Biochemist: What are the two sequences?

Structural biologist: The target is a heavy-metal-associated domain-containing protein from Pseudoflavonifractor, possibly just one domain of it: MDSQHAYFSIANLNGTRGAAQIMQQLNTTPGVLSVQVSIRRQQVAVQYDASGIQQPQIRQKLSDMGYQSSTALSF

The starting binder is an antibody Fv: VH: QVQLQQSGPGLVKPSQTLSLTCGISGDSIDFGNAKWNWLRQSPSRGLEWLGRTFPRYPGGNDYAVSMKSRITINPDTSRNQFSLQLNSVTPEDTAVYYCARVNVGVVDDIVEGIDVWGRGTLVTVSS VL: QSVLTQPPSASGTPGQRVTISCSGSSSNIDAAFVNWYQQVPGKPPKLLIYYNDERPSGVSDRFSGSKSGTSASLAISGLQSEDEADYYCEALTSPTFNYVFGGGTKLTVL

Structure prediction before any mutation:
């Protein structure tokens, strides 16, 4: 297990419902361990097992939900 | 619907290992729609999260930073249960211990809330 | 000491509205959803509010939650004697992803 953290800035996060959808989709993705979403900051924090998933795959999941993302320095 | 049945001794001597087991009915520990947690509650420290297991995925065990050196949470998928072991206990570990479920399912369900709790087991650490 | 700060007690009379505050930091409340739990003496906690302001099925709409910045609030309207309980706030921490709780607020219905 190779636990890593990644932070993503995203655009157009629509309140609690959008945040909940991101959390549920990412939390059910193999290799994702935990997810936090800040509506105010428009950011997603992901704890993941790097041996099971990588950041491009996490960003693809966000893109599949309709969110453009970029890597953030901190949450 | 989902119910948690806790078992284990209520008295443990200092320096020994506290061991508890949580049985699950109405759900399966390896469906991947929930994370399975241990917490405790004492008058002096209130509610504390101890850790969790998510055995469907590699790296699904995670422990509170304060507990990492002493704690192990083990899933037993064949018996549909999970356990807590806390090593080197002191009287400060006296508390009511709870096992609990956190749902990570679809949008219309509760997510990341602790939605099912066991009824609790008082564990006293005393000589 | 709890990571999140709640008043140790609150009180109200039947029919009134009571609020319970929960204060945290940029690494917990501001970074994550806040959940609330009700605990009646002798029983385990029960999830009362999740995602800052959502109610599980079976929880009265007299209970509502809100969050602003590093603070959250639970409101109970139309106070009833059975609302007498302990109330706890909870959030995940960043970047450790630990659950942290408030110290609890004992609500007395006068």
């Amino acid at each position: 297990m190779d636990s890593q953290h990644a932070y993503f800035s995203i655009a157009n996060l629509n309140g609690t419902r959008g945040a909940a959808q991101i959390m549920q989709q990412l939390n059910t993705t193999p290799g994702v361990l935990s997810v936090q979403v800040s509506i105010r900051r428009q950011q997603v924090a992901v704890q993941y097992d790097a041996s099971g998933i990588q950041q491009p795959q996490i960003r693809q999941k966000l893109s599949d939900m309709g969110y453009q993302s970029s890597t953030a320095l901190s949450f | 619907q989902v119910q948690l049945q806790q078992s284990g001794p209520g008295l443990v001597k200092p320096s020994q290992t506290l061991s508890l087991t949580c049985g699950i009915s109405g759900d399966s520990i390896d469906f991947g729609n929930a994370k399975w947690n241990w917490l405790r509650q004492s008058p002096s420290r209130g509610l504390e999260w101890l850790g969790r297991t998510f055995p469907r995925y590699p790296g699904g065990n995670d422990y509170a930073v304060s507990m990492k050196s002493r704690i192990t949470i083990n899933p037993d998928t064949s018996r549909n249960q999970f356990s807590l072991q806390l090593n080197s206990v002191t009287p400060e570990d006296t508390a009511v211990y709870y096992c609990a479920r956190v749902n990570v399912g679809v949008v219309d369900d509760i997510v990341e809330g602790i939605d099912v709790w066991g009824r609790g087991t008082l564990v006293t650490v005393s000589s | 000491q709890s990571v999140l700060t709640q008043p140790p007690s609150a009180s109200g009379t039947p029919g009134q509205r009571v609020t319970i505050s929960c204060s945290g930091s940029s690494s917990n409340i501001d970074a994550a959803f806040v959940n609330w739990y009700q605990q009646v003496p002798g029983k385990p906690p029960k999830l009362l509010i999740y995602y800052n302001d959502e109610r599980p099925s079976g929880v009265s709409d007299r209970f509502s939650g809100s969050k602003s910045g590093t603070s959250a609030s639970l409101a109970i309207s139309g106070l009833q004697s059975e609302d007498e309980a302990d109330y706890y706030c909870e959030a995940l921490t960043s970047p450790t992803f630990n659950y942290v709780f408030g110290g609890g607020t004992k609500l007395t219905v006068l």

Biochemist: Where is the site?

Structural biologist: It spans a helix bearing Met23, Gln24 and Asn27, strands bearing His5, Ser34, Gln36 and Gln47, and loop residues such as Arg40, Arg41 and Phe75. Those are target residues; antibody residues always carry VH or VL, numbered sequentially along each chain. Every structure and binding effect here is computed, not measured. Each candidate is compared with the template, the best design so far.

Biochemist: What does VL Phe97 to Pro do?

Structural biologist: It is predicted to impair binding. In the template, this CDR-L3 ring lies across the strands, against His5, Ser34 to Gln36 and Ala45 to Gln47. The candidate has no reliable pose, but proline probably cannot cover that surface.

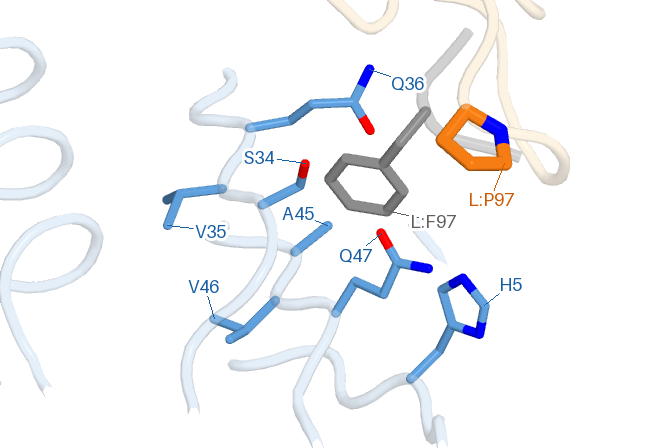
VL Phe97 to Pro, overlaid on the template's pose near His5, Ser34 and Gln47, with the old side chain gray, the new one orange and target residues blue. These views use one predicted model apiece and draw its polar contacts as dashes; some don't hold up in repeat predictions, and the text doesn't count them.

Biochemist: And VL Asp30 to Glu with VL Pro95 to Lys?

Structural biologist: The pair comes out behind in the prediction. VL Asp30 in CDR-L1 forms salt bridges with Arg40 and Arg41, while the backbone of VL Pro95 in CDR-L3 hydrogen-bonds to His5. Without a dependable new pose, neither mutation can be singled out.

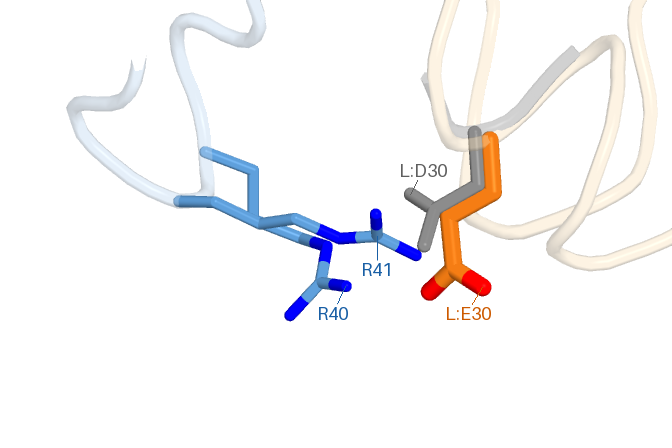
VL Asp30 to Glu, overlaid on the template's pose beside Arg40 and Arg41.

Biochemist: How about VH Val106 to Pro with VL Phe33 to Tyr?

Structural biologist: That is a predicted loss. VH Val106 in CDR-H3 only grazes Gln24, whereas VL Phe33 in CDR-L1 rests on Thr16, Ala19, Met23 and Ile39. A hydroxyl might suit that largely nonpolar patch poorly, or proline might distort its loop; the pose is too uncertain to tell.

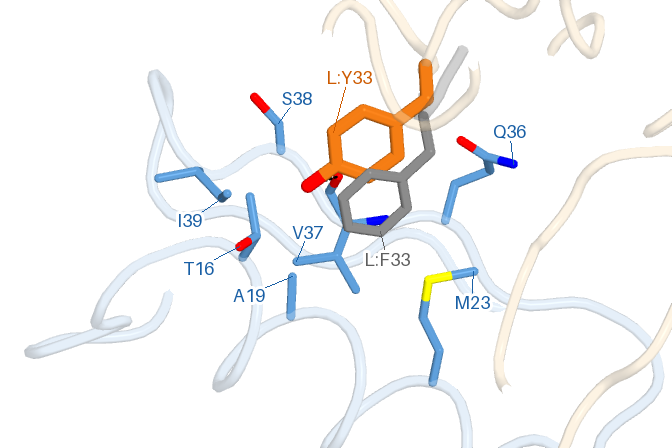
VL Phe33 to Tyr, with target residues including Thr16, Ala19, Met23 and Ile39.

Biochemist: What about VL Ser94 to Thr?

Structural biologist: The modelled interface improves, and this becomes the template. The CDR-L3 serine only brushes Gln36 and Phe75, while threonine packs against Phe75, plausibly through its extra methyl group. Elsewhere, VH Tyr57 gains contact with Gly31, though hydrogen bonds to Ser34, Gln24 and His5 disappear.

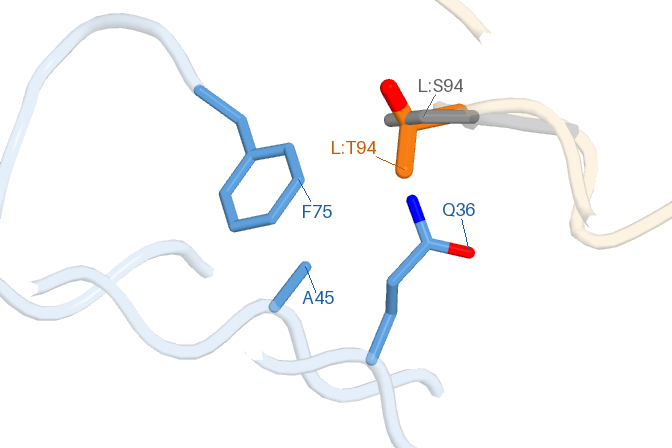
VL Ser94 to Thr, with Gln36, Ala45 and Phe75.

Biochemist: And VH Asn61 to Val with VH Val107 to Lys?

Structural biologist: Together they give a predicted gain, and both are kept. VH position 61 in CDR-H2 goes from skimming Met1 to no stable contact. VH Val107 in CDR-H3 has no steady partner in the template, but lysine hydrogen-bonds to Gln24 through its backbone, so this is no evidence for a charge effect. Among other shifts, VH Phe54 settles on Leu33 and VH Lys35 trades Asn27 for Ser34. Neither mutation can take the credit alone.

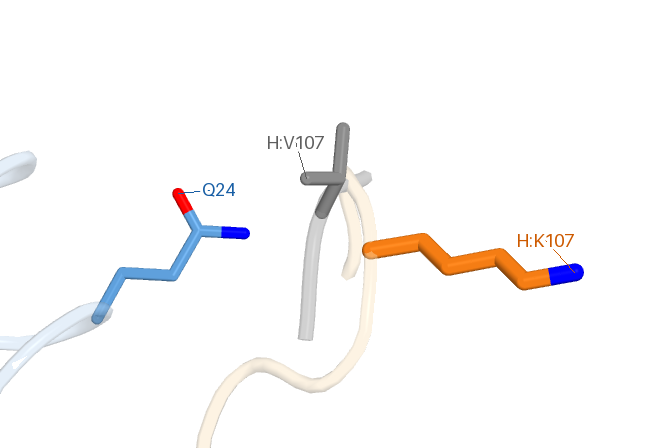
VH Val107 to Lys beside Gln24, with the earlier binder overlaid on the candidate's pose.

Biochemist: What happens with VH Glu112 to Gln?

Structural biologist: It is expected to help, and it joins the template. The CDR-H3 glutamate packs on Met23, whereas glutamine only lightly touches Met23 and Asn27. VH Arg52 regains its hydrogen bond to Ser34, while other bonds go. These contacts don't explain the gain well; perhaps a neutral amide costs less to bury beside methionine.

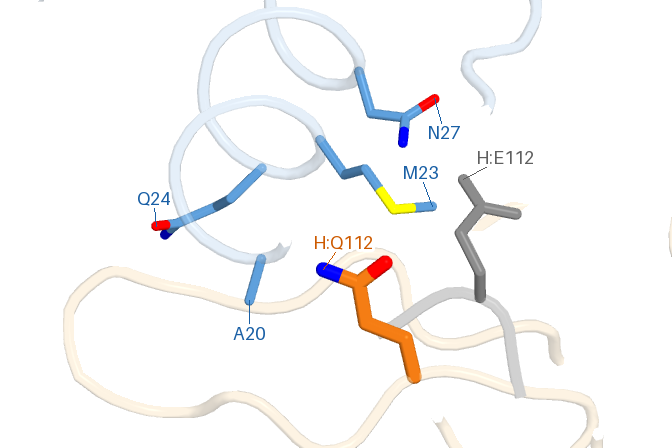
VH Glu112 to Gln near Met23 and Asn27, with the earlier binder overlaid on the candidate's pose.

Biochemist: And VH Val106 to Tyr?

Structural biologist: The prediction is essentially unchanged, so the template stays. Tyrosine, like valine, merely grazes Gln24, and the larger ring apparently finds nothing to rest on.

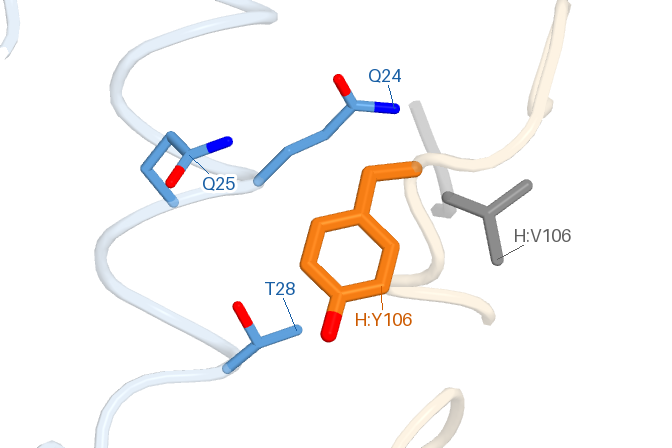
VH Val106 to Tyr, with Gln24, Gln25 and Thr28.

Biochemist: What about VH Gly32 to Met with VL Phe97 to Trp?

Structural biologist: The modelled interface deteriorates. Methionine in CDR-H1 reaches Thr28 and Pro30, where glycine has no lasting contact. Tryptophan picks up His5 and Gln36 but gives up Gln47, and neighbouring contacts fade, as does the bond from VH Arg52 to Ser34. The bigger ring may crowd the strands, though losing glycine's flexibility could also matter.

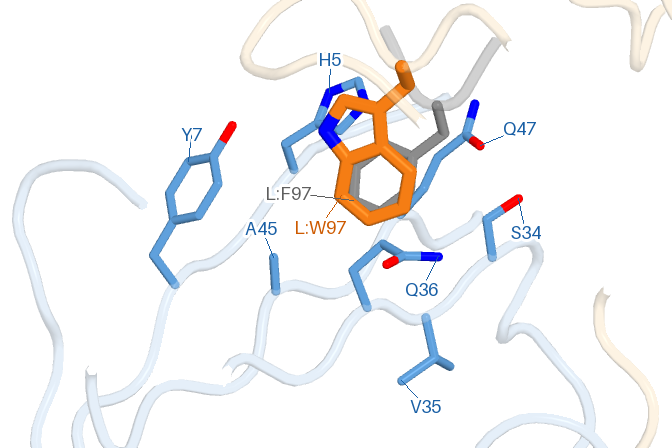
VL Phe97 to Trp, with target residues including His5, Ser34, Gln36 and Gln47.

Biochemist: And VL Asp30 to Glu with VL Phe97 to Tyr?

Structural biologist: A large predicted loss follows. The mutations alter both the partner of Arg40 and Arg41 and the ring on the strands. No trustworthy pose emerges, so this candidate cannot show which matters more.

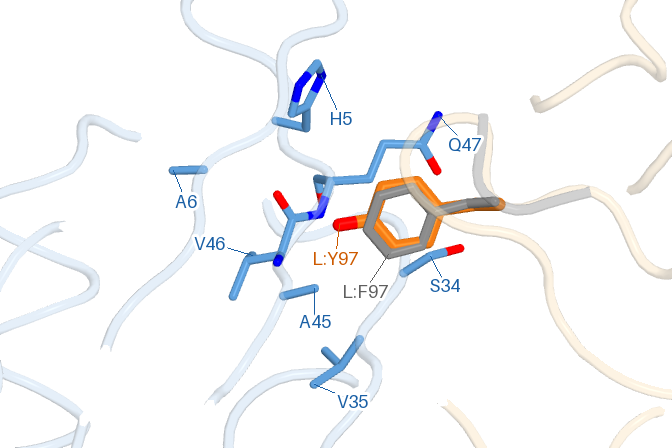
VL Phe97 to Tyr, overlaid on the template's pose near Ser34, Val35, Ala45 and Gln47.

Biochemist: What does VL Asp30 to Arg do?

Structural biologist: It is expected to hurt badly. There is no convincing pose, but the mutation puts a positive charge where aspartate pairs with Arg40 and Arg41, so repulsion probably replaces attraction.

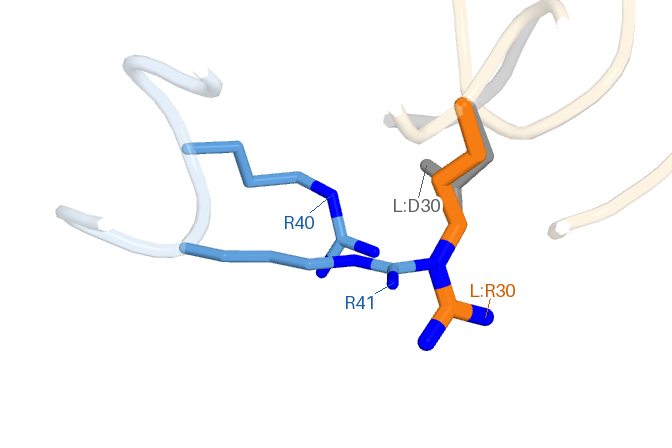
VL Asp30 to Arg, overlaid on the template's pose beside Arg40 and Arg41.

Biochemist: How about VH Val106 to His with VL Pro95 to Asn?

Structural biologist: They come out about level in the prediction, and neither is kept. Histidine, too, only skims Gln24. Asparagine trades proline's packing on His5 for a light touch on His5 and Tyr7, with small gains and losses elsewhere. Both positions seem fairly tolerant.

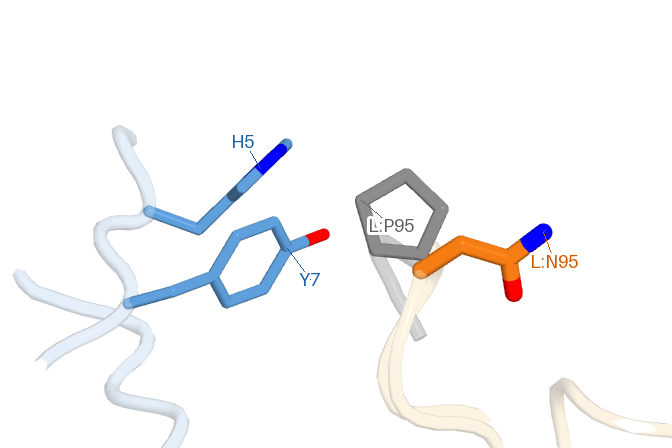
VL Pro95 to Asn, with His5 and Tyr7.

Biochemist: And VL Phe97 to Tyr alone?

Structural biologist: It falls far behind in the prediction. Tyrosine keeps Ser34 and Gln47 and reaches Gln36, but leaves Val35, Ala45 and Val46. The hydrogen bond from framework residue VH Asp62 to Gln47 also goes, although VL Thr94 gains one to Gln36. The hydroxyl probably displaces a closely fitted ring, which could be enough to explain the earlier loss with VL Glu30.

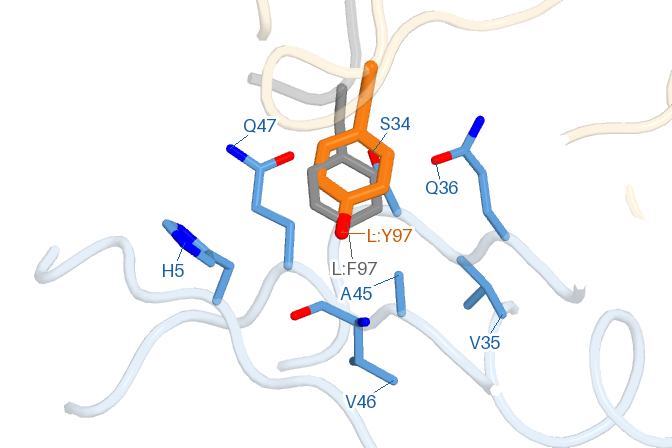
VL Phe97 to Tyr, with target residues including Ser34, Val35, Ala45 and Gln47.

Biochemist: What about VL Asp30 to Glu with VL Phe97 to Pro?

Structural biologist: This is predicted to impair binding, and the antibody sits differently. Glutamate leaves the arginines and just brushes Ser74, while proline lies against Met1, Ser3 and Leu33 instead of the phenylalanine's patch. Glutamate never appears alone at that position, so its own effect remains uncertain.

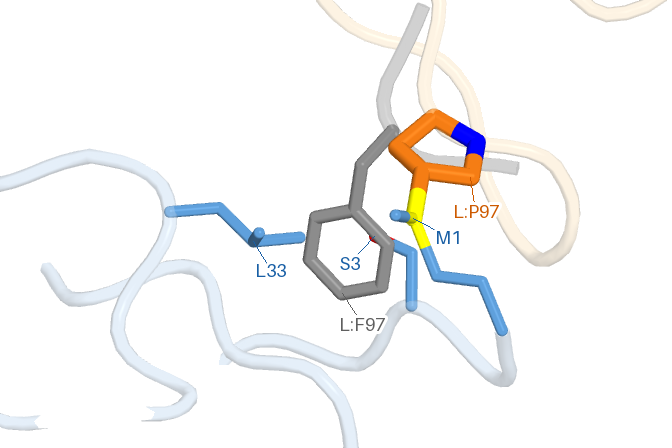
VL Phe97 to Pro near Met1, Ser3 and Leu33, with the earlier binder overlaid on the candidate's pose.

Biochemist: And VL Phe33 to Leu with VL Pro95 to Glu?

Structural biologist: The pair comes out ahead in the prediction and becomes the template. Leucine keeps the packing on Ala19, Met23 and Ile39 and adds a backbone hydrogen bond to Gln36. Glutamate only grazes His5 and Tyr7, where proline packs on His5, but the backbones of VL Leu92 and VL Thr94 now bond to Gln36 and Tyr7. A smaller side chain or a freer loop may let VL settle closer; the two effects cannot be separated.

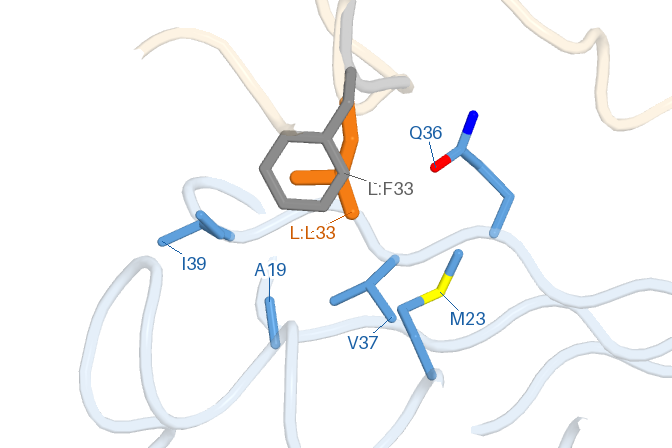
VL Phe33 to Leu, with Ala19, Met23, Gln36, Val37 and Ile39.

Biochemist: What happens with VH Gly60 to Ile and VL Asp53 to Ser?

Structural biologist: The prediction hardly moves, so the template stands. Isoleucine in CDR-H2 packs on Met1, Leu33 and Asp49, where glycine only skims Met1. Serine in CDR-L2 grazes Thr16, as aspartate does. The contacts don't explain why the added packing brings no net gain.

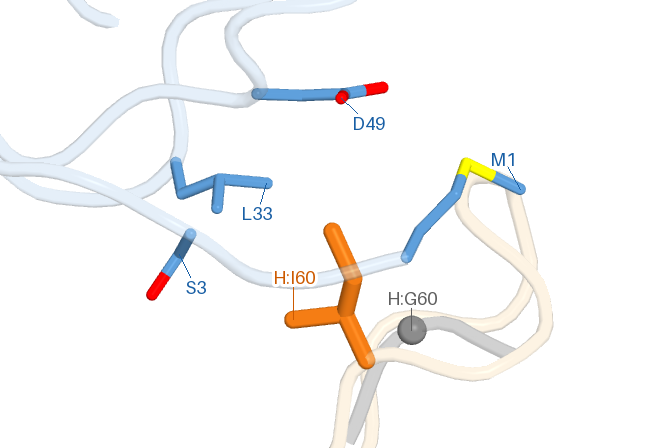
VH Gly60 to Ile, with Met1, Ser3, Leu33 and Asp49.

Biochemist: Which design is best overall?

Structural biologist: The one with VH Val61, VH Lys107, VH Gln112, VL Leu33, VL Thr94 and VL Glu95. It is far ahead of the start in the prediction, with a confidently modelled interface: VH: QVQLQQSGPGLVKPSQTLSLTCGISGDSIDFGNAKWNWLRQSPSRGLEWLGRTFPRYPGGVDYAVSMKSRITINPDTSRNQFSLQLNSVTPEDTAVYYCARVNVGVKDDIVQGIDVWGRGTLVTVSS VL: QSVLTQPPSASGTPGQRVTISCSGSSSNIDAALVNWYQQVPGKPPKLLIYYNDERPSGVSDRFSGSKSGTSASLAISGLQSEDEADYYCEALTTETFNYVFGGGTKLTVL

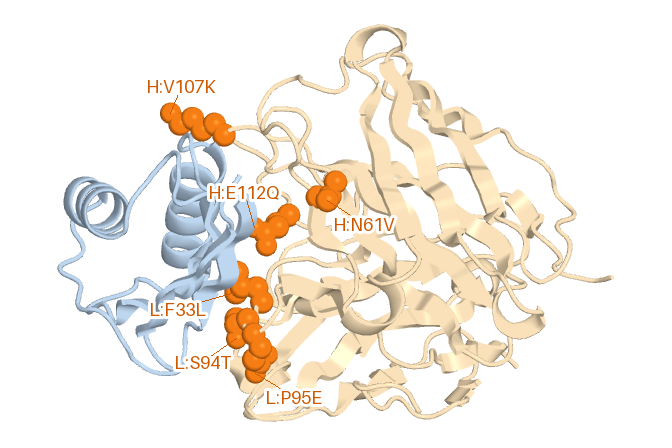
The final complex, with the target pale blue, the binder pale orange and side chains that differ from the start as orange spheres.

Biochemist: So what does this target want from a binder?

Structural biologist: The predictions favor phenylalanine at VL 97 against the strands and aspartate at VL 30 facing Arg40 and Arg41. They favor threonine at VL 94 beside Phe75, and neutral glutamine at VH 112, which in the final model packs on Met23 and bonds to the Val35 backbone. VL 33 appears to suit a nonpolar side chain against Ala19, Met23 and Ile39, with leucine favored in combination with VL Glu95. Around these, VL backbones bond to Gln36 and Tyr7, while VH Lys35, VH Arg52 and VH Asp62 bond to Asn27, Ser34 and Gln47.

The predictions argue against arginine at VL 30 and tyrosine or proline at VL 97, and less firmly against tryptophan there or glutamate at VL 30. Extra bulk at VH 106 or VH 60 shows no predicted benefit.